Biochemist: The target is a helix-turn-helix domain from Veillonella: MELIQQEYARPKFFMIKYNVSRTTLWRLLQNMKTRPKFKNSFRRTSPGVELINIADFDRFMVIRTAELERV

The starting nanobody, numbered sequentially along its chain, is: QVQLQESGGGLVQPGGSLRLSCAASGSISRFKAMGWYRQAPGKQREQVATIFRLGSTEYADSVKGRFTISRDNAKNTVYLQMNSLKPEDTAVYYCNAVELRSGGRLESSWGQGTQVTVSS

Backbone model:
Amino acid sequence: MELIQQEYARPKFFMIKYNVSRTTLWRLLQNMKTRPKFKNSFRRTSPGVELINIADFDRFMVIRTAELERV
Amino acid sequence: QVQLQESGGGLVQPGGSLRLSCAASGSISRFKAMGWYRQAPGKQREQVATIFRLGSTEYADSVKGRFTISRDNAKNTVYLQMNSLKPEDTAVYYCNAVELRSGGRLESSWGQGTQVTVSS
Repeated sequence: MELIQQEYARPKFFMIKYNVSRTTLWRLLQNMKTRPKFKNSFRRTSPGVELINIADFDRFMVIRTAELERV
Repeated sequence: QVQLQESGGGLVQPGGSLRLSCAASGSISRFKAMGWYRQAPGKQREQVATIFRLGSTEYADSVKGRFTISRDNAKNTVYLQMNSLKPEDTAVYYCNAVELRSGGRLESSWGQGTQVTVSS
């Protein structure tokens, strides 16, 4: 186990973790950005380079998945 | 597949309290998250509270400060303590558990729901 947990990751990390395409990830990130809870979840390091808070994206995925499922 | 059983719902007056329990048929320590969702008649299901594997919690704005989610991994149970209940909290409350499966798929399990009614 690492001594320090990484806080942010590049889009490719989430594509691999959740097995989604770049297009699908882009759609997920656009939805995530519409949510006030996640307004501070993104860090832009340069034009065209955006990092996403790992814990926040994981939380977003859990909540979004549950919102879309039918009981 | 894990089975989830809610209990603790009922009829209560405004300002009252209830404690919901959700017992799982297996270990809950492996789930990415467990939580409570609610659905009132004619409304979409909404998140109430979620507890994540590492212990962080998240609440709907409408319940912050009034509701507390907690868990007991040894008993495979998640709780929702609901204080200062209002008529707007009237709904069926569902327990949910989420696992990240191999291949990246999120898989949910749901309980049957427990009715909470807040009325004078």

Structural biologist: All the structures and outcomes here come from computation, not from experiment.

Biochemist: Is binding gained or reduced with the first step, Gly103Gln?

Structural biologist: Neither; it's predicted to be about the same, so glycine stays. In CDR3, its backbone hydrogen-bonds to target Asn19, whereas glutamine only grazes target Tyr18 and Asn19. Binder Lys32 also loses its salt bridge to target Asp58.

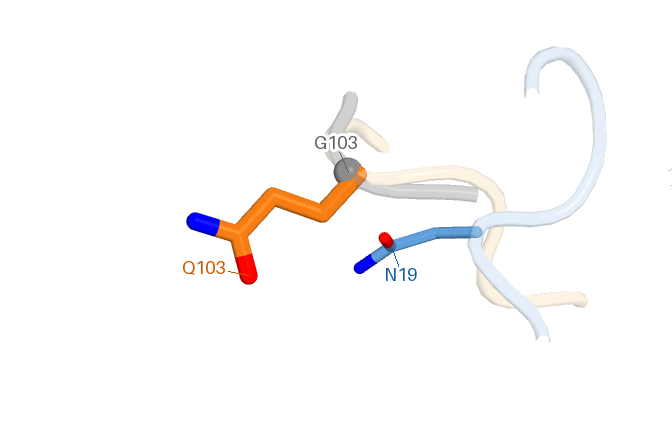
Gly103Gln beside target Asn19, with the old residue gray, the new one orange and the target blue. Here and below, any dashes link polar atoms that lie close in one sampled model; the text follows the consensus of the predictions, so the two can differ.

Biochemist: Briefly, what is the expected effect of Phe52Leu?

Structural biologist: It's expected to diminish binding. This CDR2 phenylalanine rests against target Arg59 and Val62, and with leucine no reliable binding arrangement emerges. A shorter, branched side chain may fit that surface poorly.

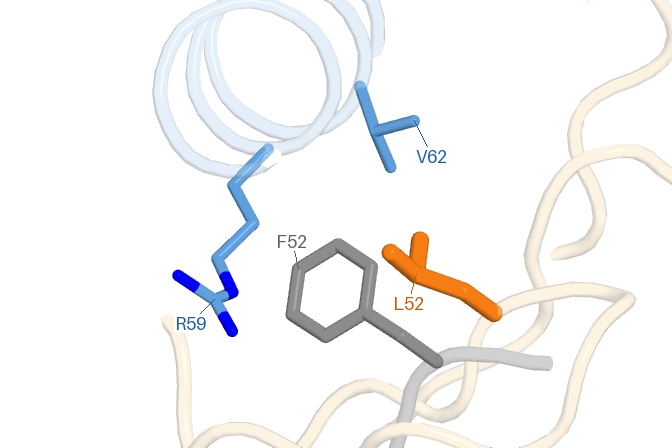
Phe52Leu with target Arg59 and Val62.

Biochemist: Would Phe52Leu/Val98Leu/Glu99Thr bind more weakly than the working design, or more strongly?

Structural biologist: More weakly, the prediction says. In CDR3, Val98 touches target Val62, while Glu99 has no steady partner. The variant can't be placed confidently, but Phe52Leu alone has that effect, so the other replacements can't be judged.

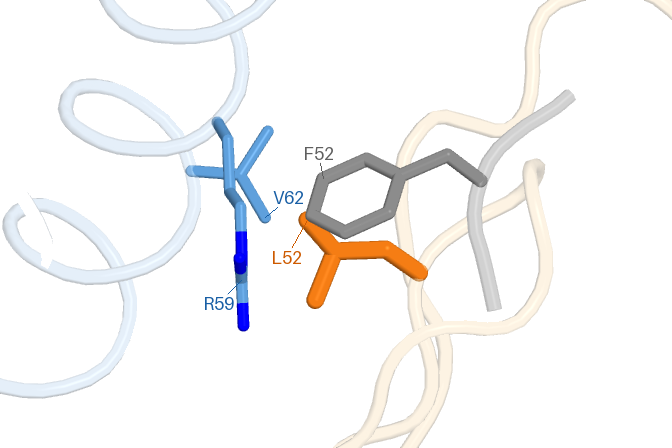
Phe52Leu from the triple replacement, with target Arg59 and Val62.

Biochemist: Would dropping Phe52Met mean missing a better binder?

Structural biologist: Yes, it's predicted to bind better, and it joins the working design. Methionine keeps the contacts with target Arg59 and Val62 and adds target Asp58. Its flexible, unbranched chain probably follows this helix more closely than phenylalanine or leucine can.

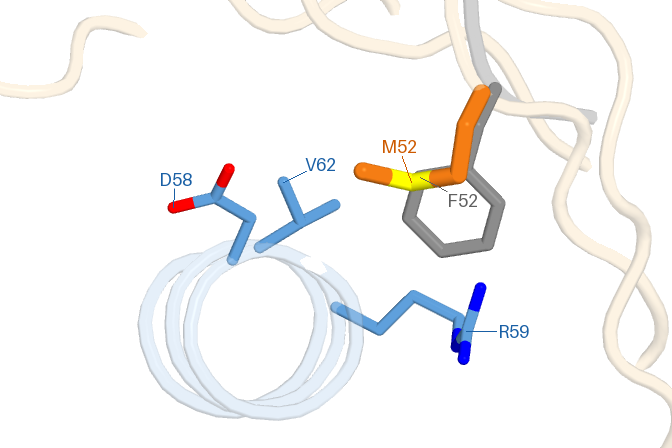
Phe52Met with target Asp58, Arg59 and Val62.

Biochemist: Does Glu58Asp in the binder favor or disfavor binding?

Structural biologist: It favors predicted binding and is carried forward. The CDR2 glutamate forms a salt bridge with target Lys37; aspartate lies against both Lys37 and Arg59 and bridges to each. The shorter chain seems to position the same charge better between them.

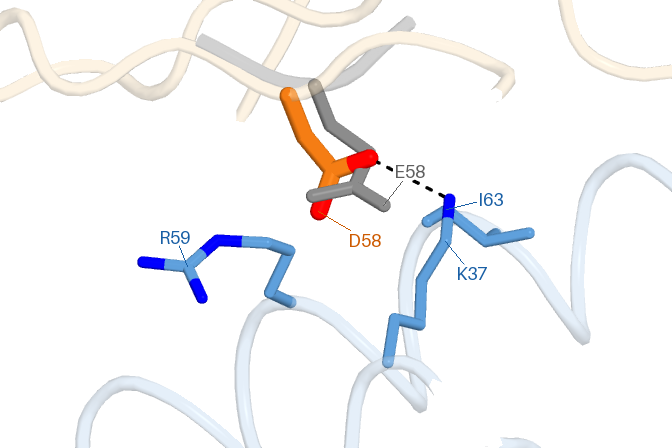
Glu58Asp with target Lys37, Arg59 and Ile63.

Biochemist: Is Leu100Gln/Gly103Thr/Ser108Ala an improvement or a regression?

Structural biologist: A computed improvement, so all three CDR3 replacements stay. Gln100 keeps leucine's contact with target Tyr18, and its amide adds a hydrogen bond to the backbone of target Lys17. Thr103 preserves the backbone bond to target Asn19, and Ala108 settles against target Glu69, which serine only brushes. Binder Lys32 and Arg45 also gain packing on target Tyr18 and Val71, respectively. No one replacement can take the credit.

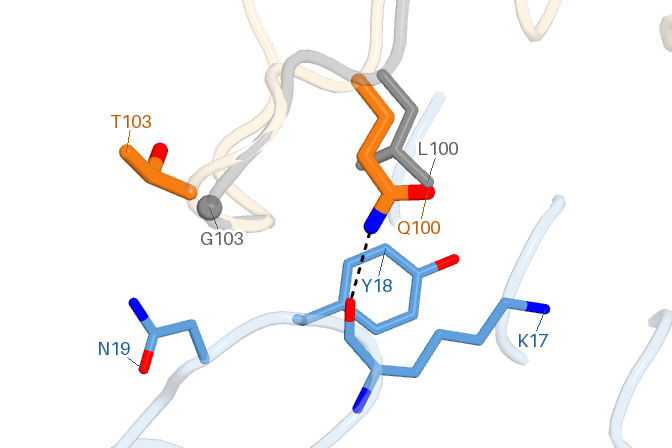
Leu100Gln/Gly103Thr with target Lys17, Tyr18 and Asn19.

Biochemist: Is binding gained or reduced with Lys32Arg/Thr50Ile/Asp58Gln?

Structural biologist: Greatly reduced, in the prediction. Lys32 in CDR1 contacts target Tyr18, Asp58 and Val62, Thr50 in CDR2 skims target Val62 and Ile63, and binder Asp58 pairs with target Lys37. The variant has no dependable placement; lost charge pairing or added bulk could be responsible.

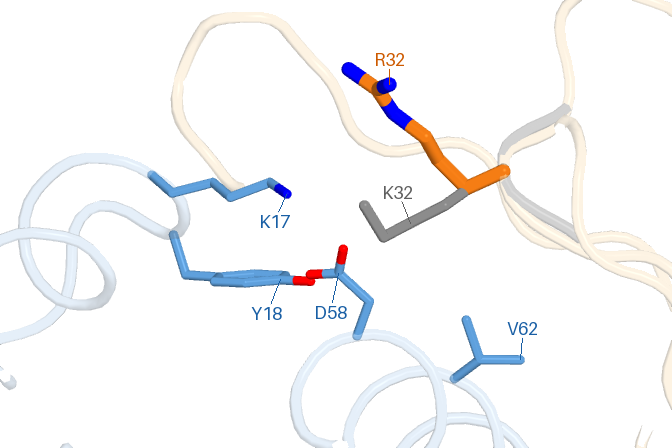
Lys32Arg laid onto the earlier design's pose, with target Lys17, Tyr18, Asp58 and Val62.

Biochemist: In short, what should I expect from Thr103Asp?

Structural biologist: Essentially no effect on predicted binding, so threonine stays. The bond to target Asn19 persists, though binder Arg45 loses its packing on target Val71. That bond uses the binder's backbone, which may explain why the side chain matters little.

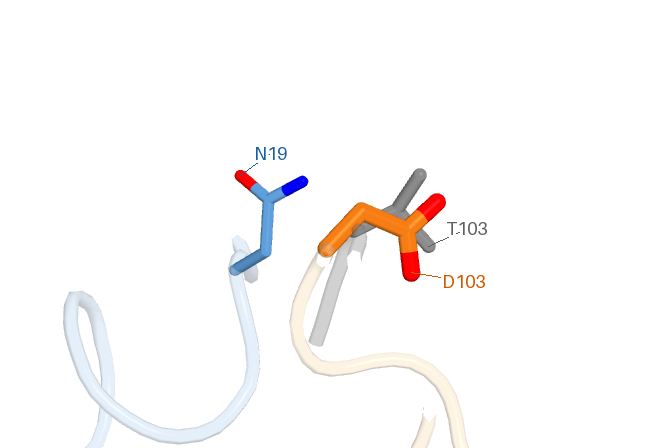
Thr103Asp with target Asn19.

Biochemist: Would Leu54Asp/Ser56Gln/Glu107Arg bind more weakly or more strongly?

Structural biologist: More strongly, as modelled, and it becomes the working design. In CDR2, the longer Gln56 hydrogen-bonds to target Arg59, where serine by now has no steady contact. Binder positions 54 and 107 have no consistent partner before or after. The backbone of binder Tyr59 gains a bond to target Lys37, while binder Lys32 loses its salt bridge, and Gln100 and Ala108 their packing. The new hydrogen bonds may help, but the replacements' contributions can't be separated.

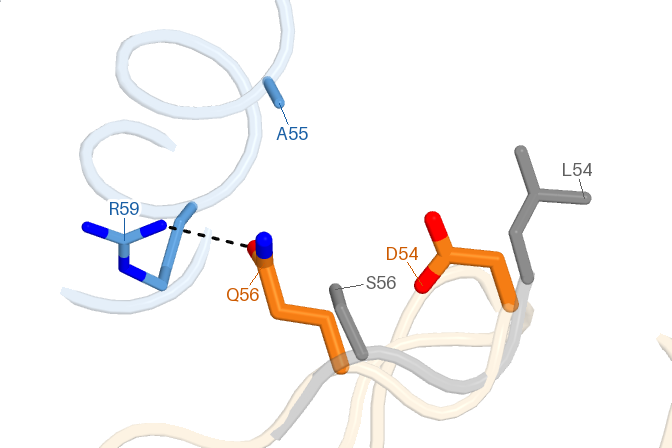
Leu54Asp/Ser56Gln with target Ala55 and Arg59.

Biochemist: If I drop Ser102Pro, do I miss a better binder?

Structural biologist: No, it's predicted to bind about the same and isn't kept. Neither residue at this CDR3 position steadily engages the target. Elsewhere, binder Gln56 gains packing on target Arg59, and binder Arg45 loses its bond to the backbone of target Glu69.

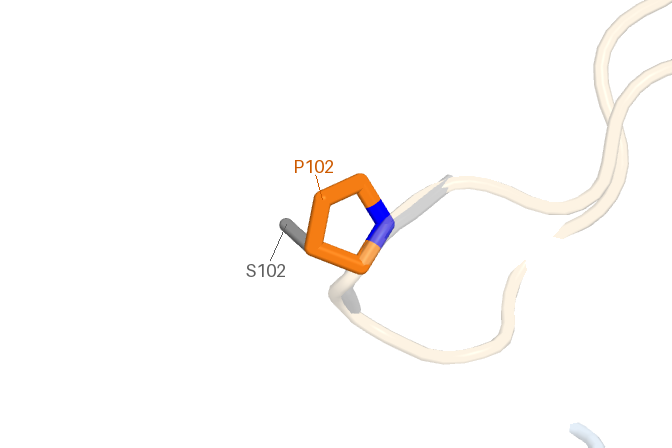
Ser102Pro, with no target residue close enough to draw.

Biochemist: Comment on whether Asn96Arg/Gly104Phe/Arg105Trp favors or disfavors binding.

Structural biologist: It strongly disfavors predicted binding. These CDR3 residues touch the target only lightly: Asn96 at Ala66, Gly104 at Lys17 through Asn19, and Arg105 at Tyr18 and Asn19. No convincing complex emerges afterward, perhaps because the bulky newcomers crowd the interface or reshape the loop.

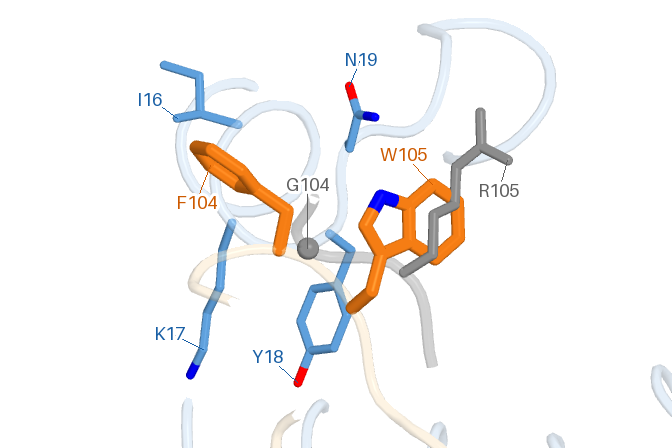
Gly104Phe/Arg105Trp with target Ile16, Lys17, Tyr18 and Asn19.

Biochemist: Is Met52Tyr an improvement or a regression over the working design?

Structural biologist: A predicted regression. Like phenylalanine, tyrosine meets target Arg59 and Val62 but misses target Asp58. Binder Asp58 loses its salt bridge to Arg59, and binder Lys32 its packing on target Tyr18 and Val62, although binder Ala108 regains target Glu69. The rigid ring may unsettle its neighbors here.

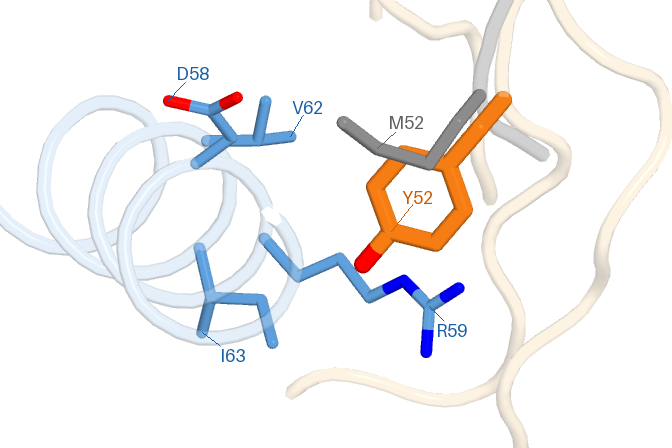
Met52Tyr with target Asp58, Arg59, Val62 and Ile63.

Biochemist: Does Thr50Gly/Gln100His/Gly104Gln gain binding or reduce it?

Structural biologist: It reduces computed binding sharply. Gly50 gives up light contact with target Val62 and Ile63, and His100 loses the bond to target Lys17. Gln104 gains a bond to the backbone of target Ile16 and packs against Tyr18 and Asn19, and binder Ala108 and Trp110 add contacts too. But binder Arg45 loses both bonds to the target backbone, and Lys32 its packing on target Tyr18. The losses apparently outweigh the gains.

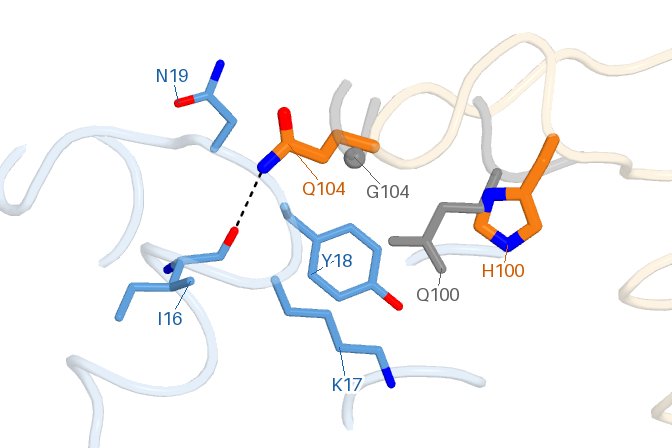
Gln100His/Gly104Gln with target Ile16, Lys17, Tyr18 and Asn19.

Biochemist: What's the short answer on Asp58Gly/Gly104Ala/Leu106Asp?

Structural biologist: It's expected to diminish binding greatly, with no trustworthy bound structure. It removes the acid that pairs with target Lys37 and Arg59, adds a methyl at binder position 104, and puts a charge where CDR3's Leu106 nestles against target Tyr18, Met61 and Thr65. That largely nonpolar patch probably suits aspartate poorly, though any of the three could contribute.

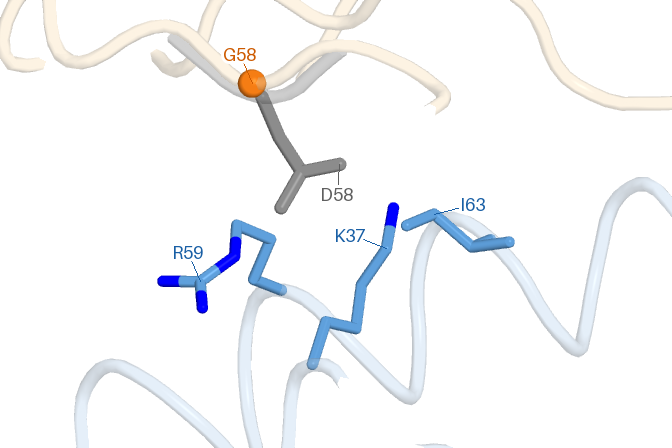
Asp58Gly laid onto the earlier design's pose, with target Lys37, Arg59 and Ile63.

Biochemist: Would Ala33Ile/Tyr59Arg/Gly104Pro be weaker or stronger?

Structural biologist: Far weaker, by prediction. Ala33 in CDR1 sits against target Val62, Tyr59 in CDR2 bonds through its backbone to target Lys37, and Gly104 skirts target Lys17 through Asn19. The variant's placement is uncertain; isoleucine might crowd Val62, or proline might distort CDR3.

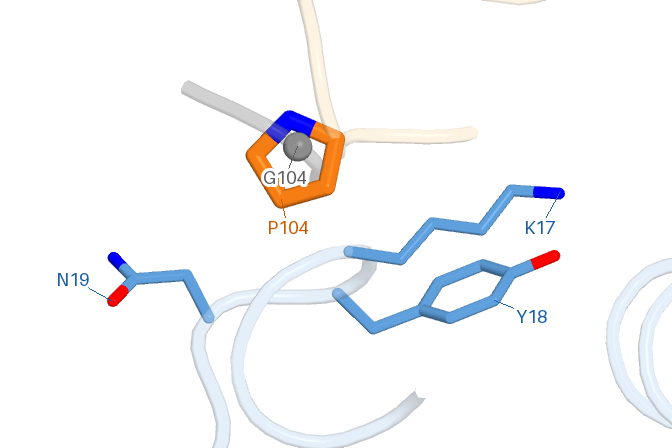
Gly104Pro with target Lys17, Tyr18 and Asn19.

Biochemist: Would leaving out Asn96Arg/Arg105Asp/Leu106Ser cost me a better binder?

Structural biologist: No, drop it; predicted binding declines steeply. Binder Asn96 and Arg105 make only glancing contacts, while Leu106 covers the patch around target Met61. Small, polar serine would probably leave that uncovered, but with three replacements and no settled complex, the cause remains open.

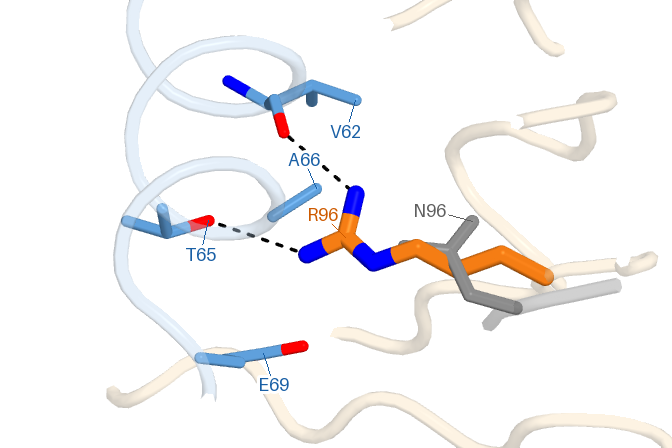
Asn96Arg with target Val62, Thr65, Ala66 and Glu69.

Biochemist: Does Leu106Met favor or disfavor binding?

Structural biologist: It disfavors modelled binding. Methionine keeps target Tyr18, Met61 and Thr65 and even adds Val62. Binder Lys32 recovers its salt bridge, and packing on target Tyr18 passes from Lys32 to binder Gln100. These contacts don't explain the decline.

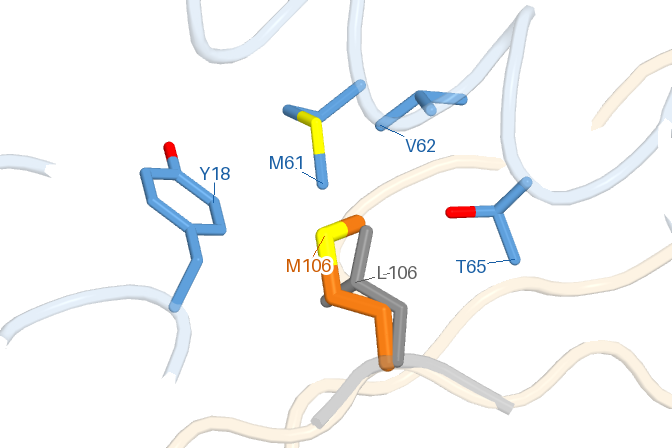
Leu106Met with target Tyr18, Met61, Val62 and Thr65.

Biochemist: Is Ala33Gly/Met52Tyr/Gln56Ser an improvement or a regression?

Structural biologist: Neither; it's predicted to be on par, so the working design stands. Gly33 loosens contact with target Val62, Tyr52 misses target Asp58, and Ser56 keeps the bond to target Arg59. Binder Asp54 gains a salt bridge to Arg59, and binder Thr50 packs against target Ile63. Binder Arg45 trades its bonds to the target backbone for contact with target Arg70, while binder Lys32 leaves Val62. Tyrosine alone is unfavorable, so its companions seem to compensate.

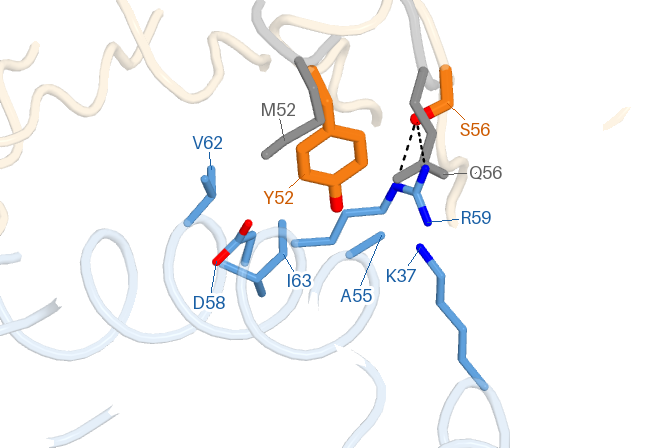
Met52Tyr/Gln56Ser with target Lys37, Ala55, Asp58, Arg59, Val62 and Ile63.

Biochemist: Is binding gained or reduced with Thr103Arg/Gly104Leu/Leu106Ile?

Structural biologist: Much reduced, as computed. Binder Thr103 bonds to target Asn19, Gly104 passes close by, and Leu106 rests on target Tyr18, Met61 and Thr65. The variant finds no clear seat on the target. Bulk at 104 or altered branching at 106 could matter, but neither is isolated.

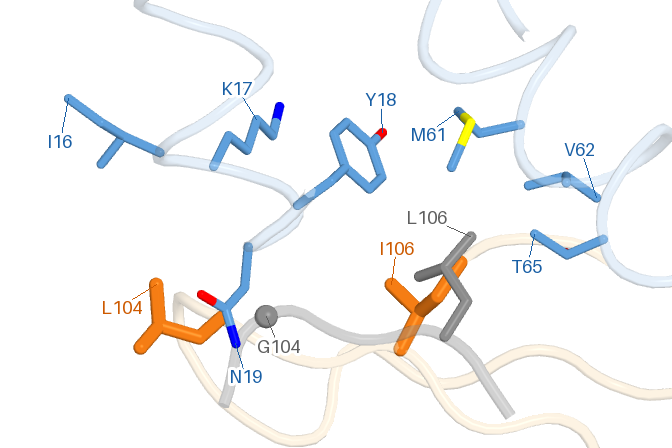
Gly104Leu/Leu106Ile with target Ile16 through Asn19, Met61, Val62 and Thr65.

Biochemist: Which design is best overall?

Structural biologist: The one carrying Phe52Met/Leu54Asp/Ser56Gln/Glu58Asp/Leu100Gln/Gly103Thr/Glu107Arg/Ser108Ala. It's predicted to bind far better than the start, with a confidently modelled interface.

Its sequence is: QVQLQESGGGLVQPGGSLRLSCAASGSISRFKAMGWYRQAPGKQREQVATIMRDGQTDYADSVKGRFTISRDNAKNTVYLQMNSLKPEDTAVYYCNAVEQRSTGRLRASWGQGTQVTVSS

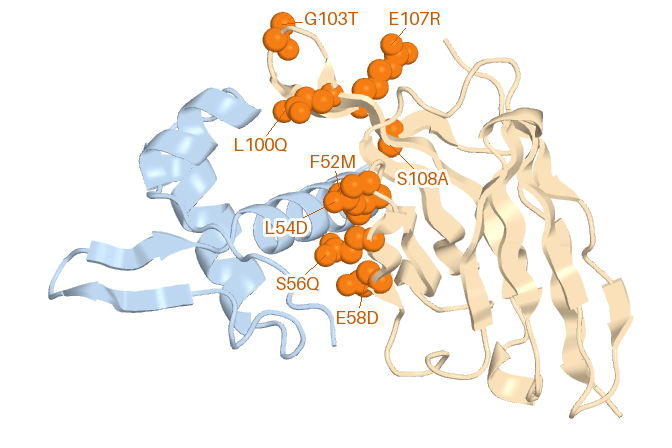
The final complex, with the target pale blue, the binder pale orange and side chains that differ from the start as orange spheres.

Biochemist: So what does this target want from a binder?

Structural biologist: The predictions favor nonpolar side chains along the target helix around Val62: the binder's flexible Met52, small Ala33, Val98 and Leu106. Framework Tyr37 and Trp110 cover target Ala66, Gln47 meets target Ile63, and Arg45 bonds to the target backbone, though no step varies those four.

Around that core, they favor a short acid at binder position 58, between target Lys37 and Arg59. Glutamines at binder positions 56 and 100 supply hydrogen bonds to target Arg59 and the Lys17 backbone, although both arrive in combined steps. Binder position 103 bonds through its backbone and tolerates several residues.

They argue against leucine, or tyrosine on its own, at 52, and against even methionine at 106. Every combination replacing the binder's Asn96, Gly104 or Leu106, or removing its acid at 58, is predicted to bind far worse, so those are best preserved, even though the blame can't be assigned individually.